# Designing a nanobody against a Bartonella Maf family protein

The target was a Maf family protein from Bartonella raoultii, possibly a single domain of it: MEINRLILASLSSYRAQLLKKAGLSFFTKEASFDEREIEQTGKTKTPKELSCFLASAKAKNVSDCYCDSLVIGCDQVLDLEGKVLHKVTNSKEAHQRLRDLSGKKHSLHSAVALFQNGQEIWVES

The starting binder was a 124-residue nanobody (VHH): QVQLVESGGGLVQAGGSLRLSCAASRRTDSFYAWAWFRQAPGKEREFVAKINLVTGYETYGDSVKGRFTISRDNAEYLVYLQMDSLKPEDTAVYYCAAASRGSLLILSENYDYWGQGTQVTVSS

Co-folded model of the target and the binder:
Amino acid sequence: MEINRLILASLSSYRAQLLKKAGLSFFTKEASFDEREIEQTGKTKTPKELSCFLASAKAKNVSDCYCDSLVIGCDQVLDLEGKVLHKVTNSKEAHQRLRDLSGKKHSLHSAVALFQNGQEIWVES
Amino acid sequence: QVQLVESGGGLVQAGGSLRLSCAASRRTDSFYAWAWFRQAPGKEREFVAKINLVTGYETYGDSVKGRFTISRDNAEYLVYLQMDSLKPEDTAVYYCAAASRGSLLILSENYDYWGQGTQVTVSS
């Protein structure tokens, strides 16, 4: 099996730092997404499933452009009792978010996907 | 206990097509992936194709990419392998398999459920 290079499909300095701590050499590339497609696909998925899907979509998006490179995609989804919570955009939403979370269980689902040549090698959450 | 049953195998001339089916004996909403493997006489079992039921992504072995297509029924109790442009080298027993968890799923040892296989013979 020939592997030319490792690519992280993220510009996150935090995620890059984690891979560097693991002793990996890699390049970084930003994945691009159609936000409308993500919203439509996410309507039928649980929060955990969505994290796997988004991690995979990022990895595939970059992998399609970089032949024979091994590509890592990552994503995290906030889960409030089975519902995905999106980022807040103003102080009113932030206040409502804090009220919604108060006294309730919430989870952070993290997923990692590994792609090569546009094909899935591994996905885990 | 879930049982997997393959069907659709048979004899076909080179260049022809076959469609394999695999049915699960009961509801399978806990499956992570469906796959097809094959084993030719005197050879090791070979990964053919898989579909991830969580993400919808498909993966194909190099020897079949572009010729074979894995798909599933809307009810999610059936998986298919459409085999086009068949070659004598595709002659093998084809096995349906399913996994309940994510792992390196091109490896047969990571699959929990197996069918008994269906013979595909491609004549020249």

The target site comprised a helical stretch from K48 to K60, strand residues F115 and Q119 to E124, and loop residues K45 and N117. Numbering runs sequentially along each chain, with no antibody scheme applied.

All structures were computer models, and every effect on binding was predicted from them rather than measured. Each design was compared with its parent sequence, the best one so far. The starting nanobody could not be placed on the target with confidence.

## 1. S103->G + L104->Y

In our computational screen, S103->G + L104->Y was predicted to strengthen binding. The nanobody now had a credible position on the target. In CDR3, G103 formed a backbone-to-backbone hydrogen bond with target V123, and Y104 lay against target I121 and W122. Glycine may have let the loop approach the strand while tyrosine covered its hydrophobic side chains, although their effects could not be separated. Both changes were kept.

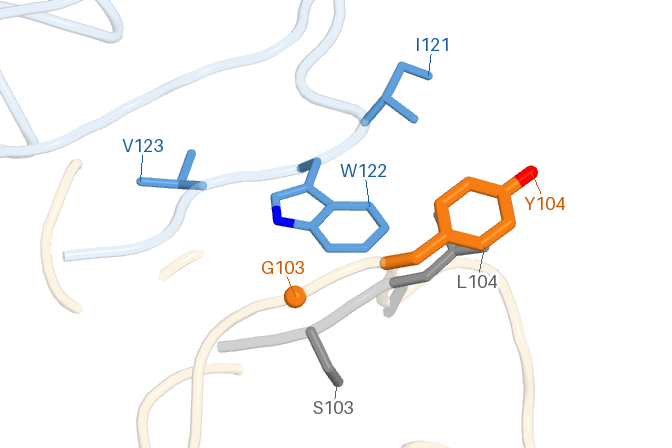
S103->G + L104->Y near target I121, W122 and V123, with old side chains in gray, new ones in orange and target residues in blue. These views use one predicted model apiece and draw its polar contacts as dashes; the text goes by what most predictions agree on, which may be fewer bonds.

## 2. T55->V

With T55->V, predicted affinity fell far below that of the parent sequence. In CDR2, T55 had rested against target C52 and F53 and hydrogen-bonded to target E120; the variant had no reliable placement. Valine has nearly the shape of threonine but lacks its hydroxyl, which suggests that the polar contact mattered.

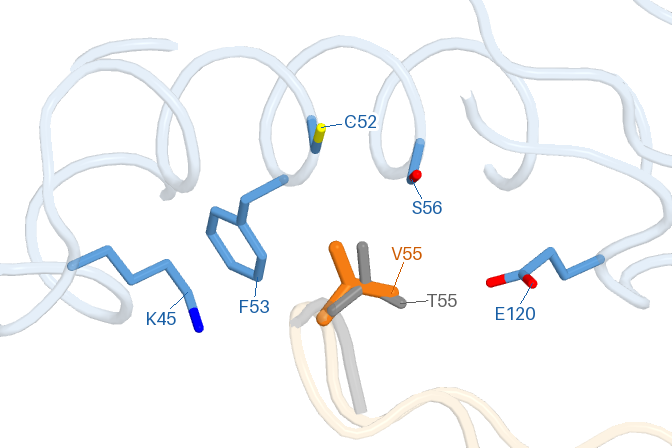
T55->V with target K45, C52, F53, S56 and E120.

## 3. G103->L + Y104->N

For G103->L + Y104->N, we'd expect much weaker binding than for the parent sequence. The model no longer supported a definite complex, leaving neither the backbone bond to target V123 nor the packing on target I121 and W122. Leucine could have crowded the strand, and small, polar asparagine could have covered it poorly. This design alone could not distinguish the two.

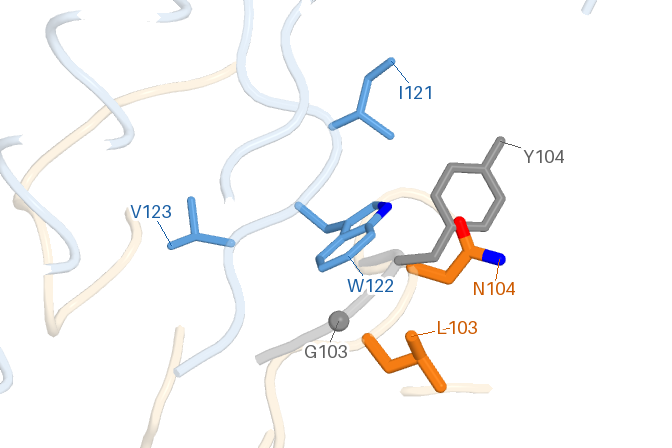
G103->L + Y104->N with target I121, W122 and V123.

## 4. K50->E

The computed affinity of the K50->E variant was far lower than that of the parent sequence. K50, in CDR2, had formed a salt bridge with target E120, and after the charge reversal the binder's position became uncertain. Repulsion between neighbouring carboxylates was a likely cause.

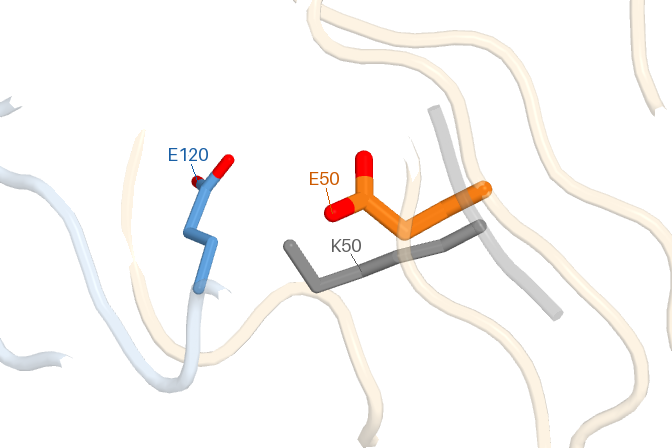
K50->E with target E120.

## 5. G56->E

Modelled with the target, the G56->E variant appeared to be a stronger binder. G56, in CDR2, had made no lasting contact, whereas E56 formed a salt bridge with target K45. Binder T55 also gained packing on target S56 and V123, and binder Y57 on target E120. Here the added acid met an opposite charge, which may have helped seat the loop. E56 joined the parent sequence.

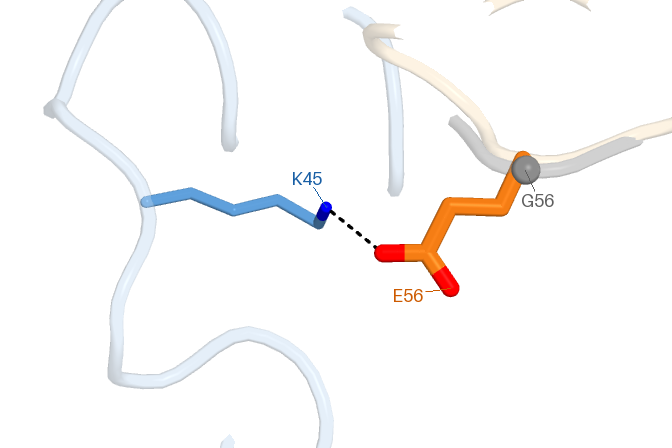
G56->E with target K45.

## 6. Y57->I

Our screen predicted that Y57->I would greatly weaken binding. The CDR2 tyrosine had spanned target S56 and K60 on the helix and F115 and E120 on the strands. With isoleucine, no dependable binding arrangement emerged. A shorter, branched side chain probably could not cover the same surface as the ring.

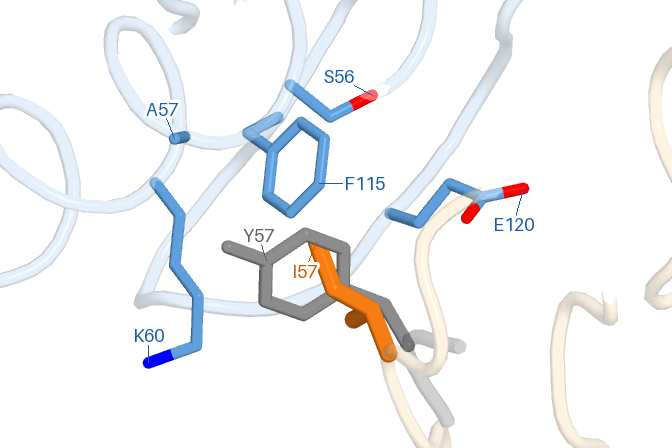
Y57->I with target S56, A57, K60, F115 and E120.

## 7. G103->L

For G103->L on its own, predicted affinity dropped sharply. G103 had bonded to the backbone of target V123, and the leucine variant could not be positioned reliably even with Y104 present. Leucine can make the same backbone bond in principle, so the likely problem was its bulk or its narrower range of backbone angles.

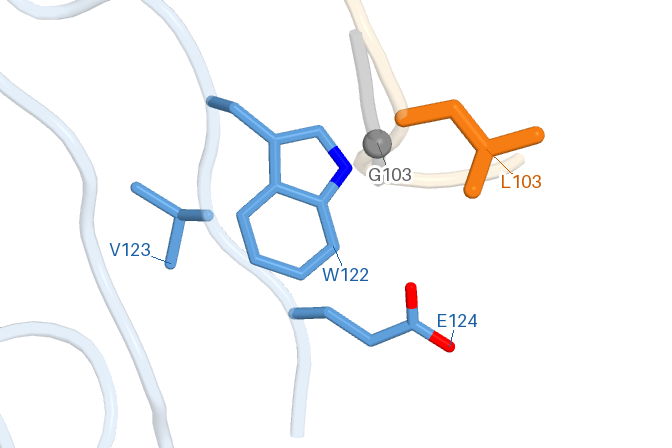
G103->L with target W122, V123 and E124.

## 8. N52->K + T55->H

We'd expect N52->K + T55->H to bind far more weakly than the parent sequence. Both original CDR2 residues had hydrogen-bonded to target E120. N52 had also packed against it, and T55 against target C52, S56 and V123. The variant had no convincing placement. Lysine offered a complementary charge, but either larger side chain may have disrupted the close fit around E120.

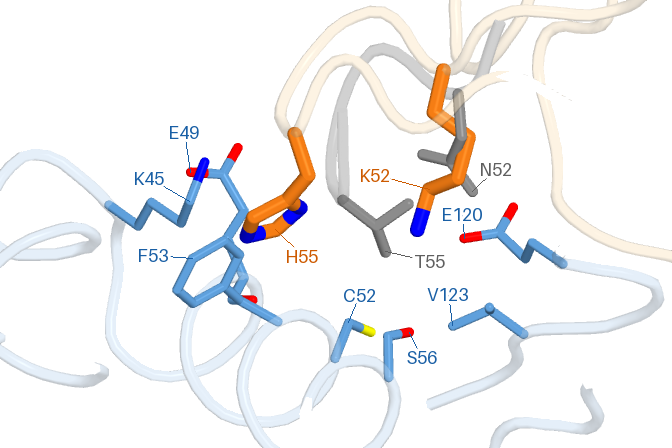
N52->K + T55->H, laid onto the parent's pose, with target K45, E49, C52, F53, S56, E120 and V123.

## 9. G102->S + Y104->W + I106->P

Compared with the parent sequence, G102->S + Y104->W + I106->P had much lower computed affinity. In CDR3, S102 replaced a glancing contact with target V123 by a hydrogen bond to target E124. W104 kept target I121 and W122 and also reached M1 and L114. However, P106 only brushed target I121, where isoleucine had packed, and binder G103 lost its backbone bond to V123. Together the changes may have pulled the loop off the strand, at a cost the new contacts did not repay.

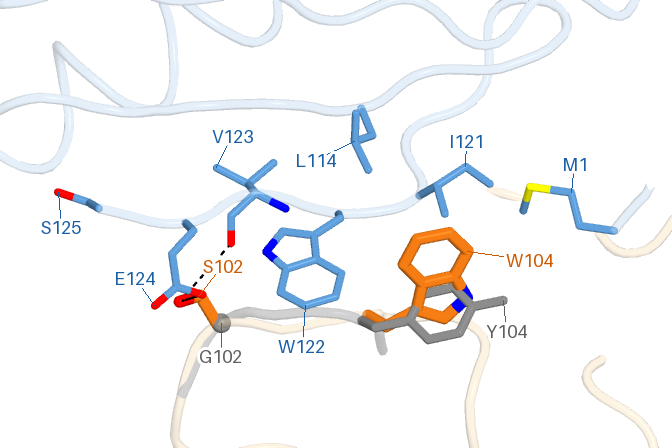
G102->S and Y104->W with target M1, L114, I121, W122, V123, E124 and S125.

## 10. G103->V

In the modelled complex, G103->V looked like a far weaker binder. As with leucine, the arrangement that bonded binder G103 to target V123 gave way to an uncertain one. Valine is smaller, but it branches next to the backbone and probably also obstructed a close approach.

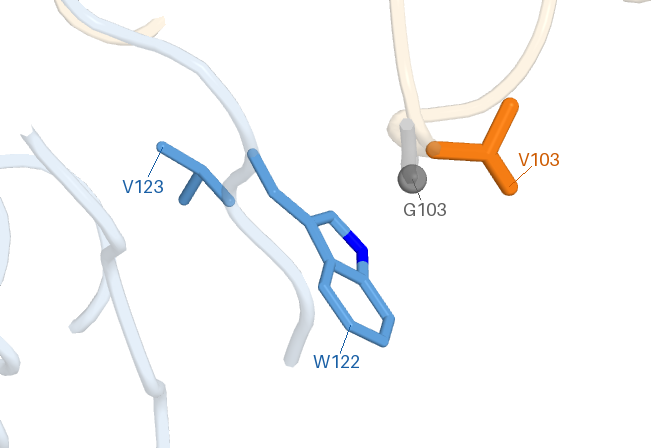
G103->V with target W122 and V123.

## 11. Y57->V

Y57->V was predicted to weaken binding. Valine kept target F115 and E120 but no longer reached S56 or K60 on the helix. Binder T59 also lost its hydrogen bond to the target E120 backbone, while binder K65 and I106 lost their packing on target Q119 and I121, respectively. The ring seemed to support contacts beyond its own. The contacts did not explain why valine cost less than isoleucine.

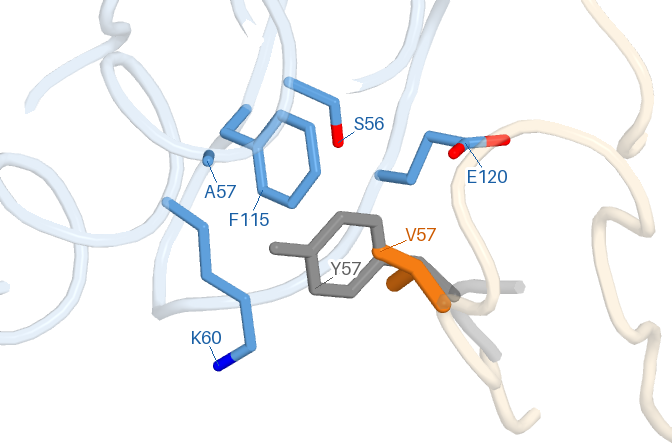
Y57->V with target S56, A57, K60, F115 and E120.

## 12. Y32->M

With Y32->M, predicted affinity rose above that of the parent sequence. The CDR1 tyrosine had only grazed target C52 and V123, and methionine made no persistent contact. Elsewhere, binder L105 gained a backbone-to-backbone hydrogen bond with target I121, binder K50 packed on target E120, and binder Y57 reached target A57, although binder T55 lost target V123. The benefit was probably indirect, with the flexible side chain letting neighbouring loops settle. M32 was carried forward.

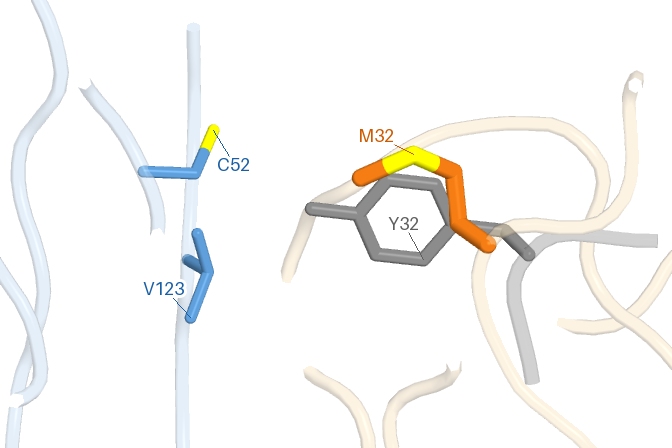
Y32->M with target C52 and V123.

## 13. W34->V + Y57->V + Y104->F

For W34->V + Y57->V + Y104->F, we'd expect binding far below that of the parent sequence. Neither residue at CDR1 position 34 steadily touched the target, and F104 kept tyrosine's contacts with target I121 and W122. V57 retained target F115 and E120 but again lost the helix.

Binder E56 gained packing on target F53, but binder K50 lost its packing on target E120, and the bonds from binder T59 and L105 to the target backbone disappeared. Y57->V had been unfavorable alone; shrinking W34 may also have unsettled the nanobody's own packing.

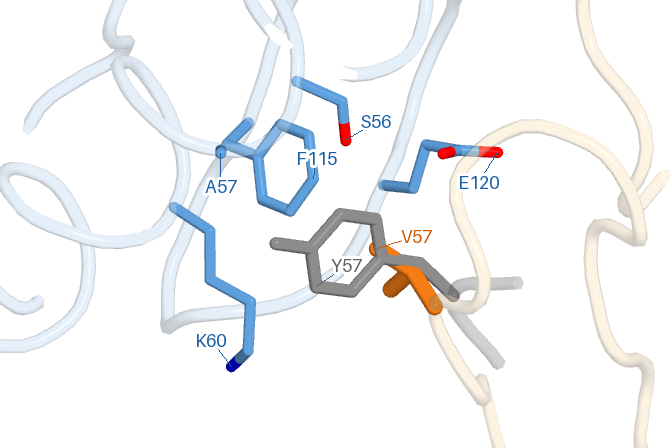
Y57->V with target S56, A57, K60, F115 and E120.

## 14. L53->S + I106->W

The computed affinity of L53->S + I106->W was much lower than that of the parent sequence. CDR2 position 53 had no stable target contact before or after. I106 had packed on target I121, but the larger tryptophan merely skimmed Q119, E120 and I121. Binder T55 shifted from target C52 and S56 to F53, and binder K50 lost its packing on target E120. Either change could have disturbed the seating of the loops.

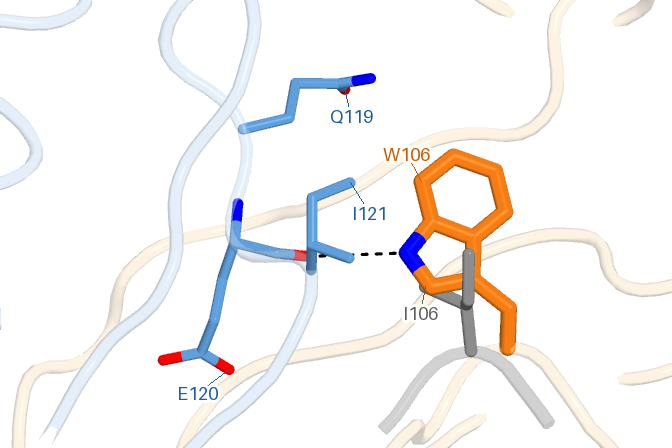
I106->W with target Q119, E120 and I121.

## 15. Y104->R

Modelled with the target, Y104->R appeared to bind more weakly. Arginine still lay against target W122 but lost I121, while binder T55 gained packing on target E120. A flexible, charged side chain probably covered this hydrophobic patch less well than an aromatic ring.

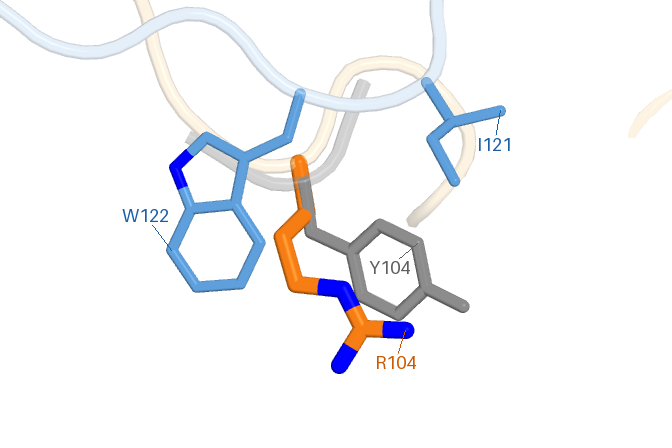
Y104->R with target I121 and W122.

## 16. G103->D

Our screen predicted a large loss of binding for G103->D. The complex in which binder G103 bonded to target V123 was no longer modelled with confidence. Nearby target E124 might have repelled aspartate, but uncharged leucine and valine had fared similarly. The simpler inference was that this position needed glycine's small size or backbone freedom.

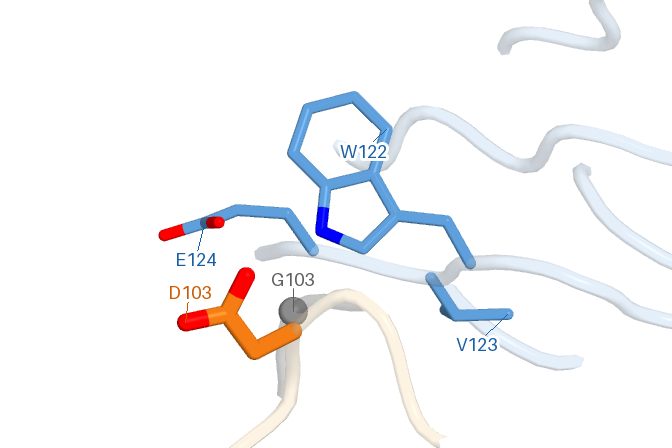
G103->D with target W122, V123 and E124.

## 17. K50->S + V54->Y + L105->W

With K50->S + V54->Y + L105->W, predicted affinity improved on the parent sequence. S50 gave up lysine's salt bridge and packing with target E120. In CDR2, Y54 kept valine's backbone hydrogen bond to target K45 and extended its packing from target E49 to K48 and C52. In CDR3, W105 kept the backbone bond with target I121, packed on E120, I121 and V123, and hydrogen-bonded to E120. Binder T55 gained target F53, while binder I106 lost target I121.

The broader aromatic contacts may have compensated for the salt bridge, though no change was tested alone. Losing K50 was tolerable in this combination, consistent with repulsion having hurt K50->E. All three changes were kept.

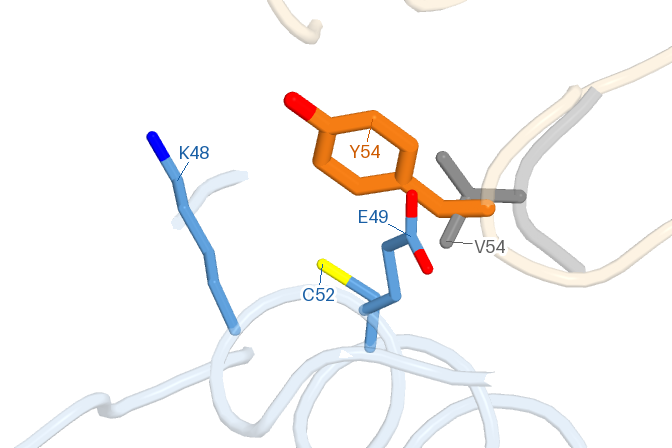
V54->Y with target K48, E49 and C52.

## The resulting nanobody

Design 17 was the best overall, with far stronger predicted binding than the start and a moderately confident interface model. It carried Y32->M + K50->S + V54->Y + G56->E + S103->G + L104->Y + L105->W.

Its sequence was: QVQLVESGGGLVQAGGSLRLSCAASRRTDSFMAWAWFRQAPGKEREFVASINLYTEYETYGDSVKGRFTISRDNAEYLVYLQMDSLKPEDTAVYYCAAASRGGYWILSENYDYWGQGTQVTVSS

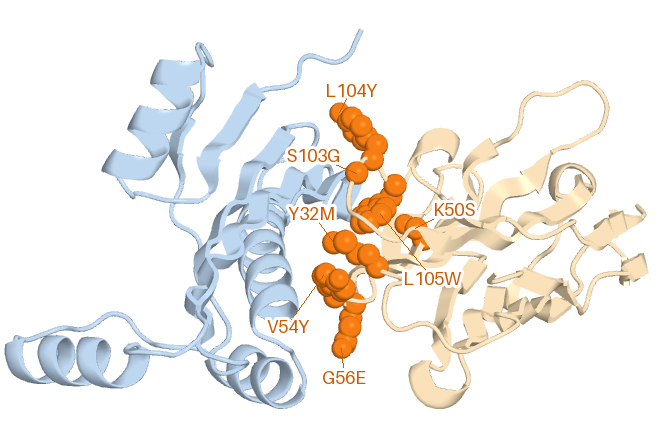
The final complex, with the target in pale blue, the binder in pale orange and side chains that differ from the start as orange spheres.

## What this target wants from a binder

Along the target's I121 to V123 strand, the predictions favored backbone pairing by binder residues 103 and 105. They preferred glycine at 103 and a ring at 104, where tyrosine covered target I121 and W122. Tryptophan at 105 added packing as part of a favorable combination, and flexible M32 ended up against target V123.

Around target E120, they favored hydrogen-bond donors: binder N52, T55 and W105, with T59 bonding to its backbone. Next door, the backbone of binder Y60 bonded to target Q119.

On the helix side, they favored binder Y57 bridging to target F115, small polar T55 against target C52, F53 and S56, and acidic E56 opposite target K45. Binder Y54 covered target K48, E49 and C52, though its separate contribution remained unknown.

The predictions argued against leucine, valine or aspartate at binder position 103, an acid at 50, losing the hydroxyl at 55, branched aliphatic residues at 57 and arginine at 104. They also disfavored a design that gained side-chain contacts while losing its backbone bond to target V123.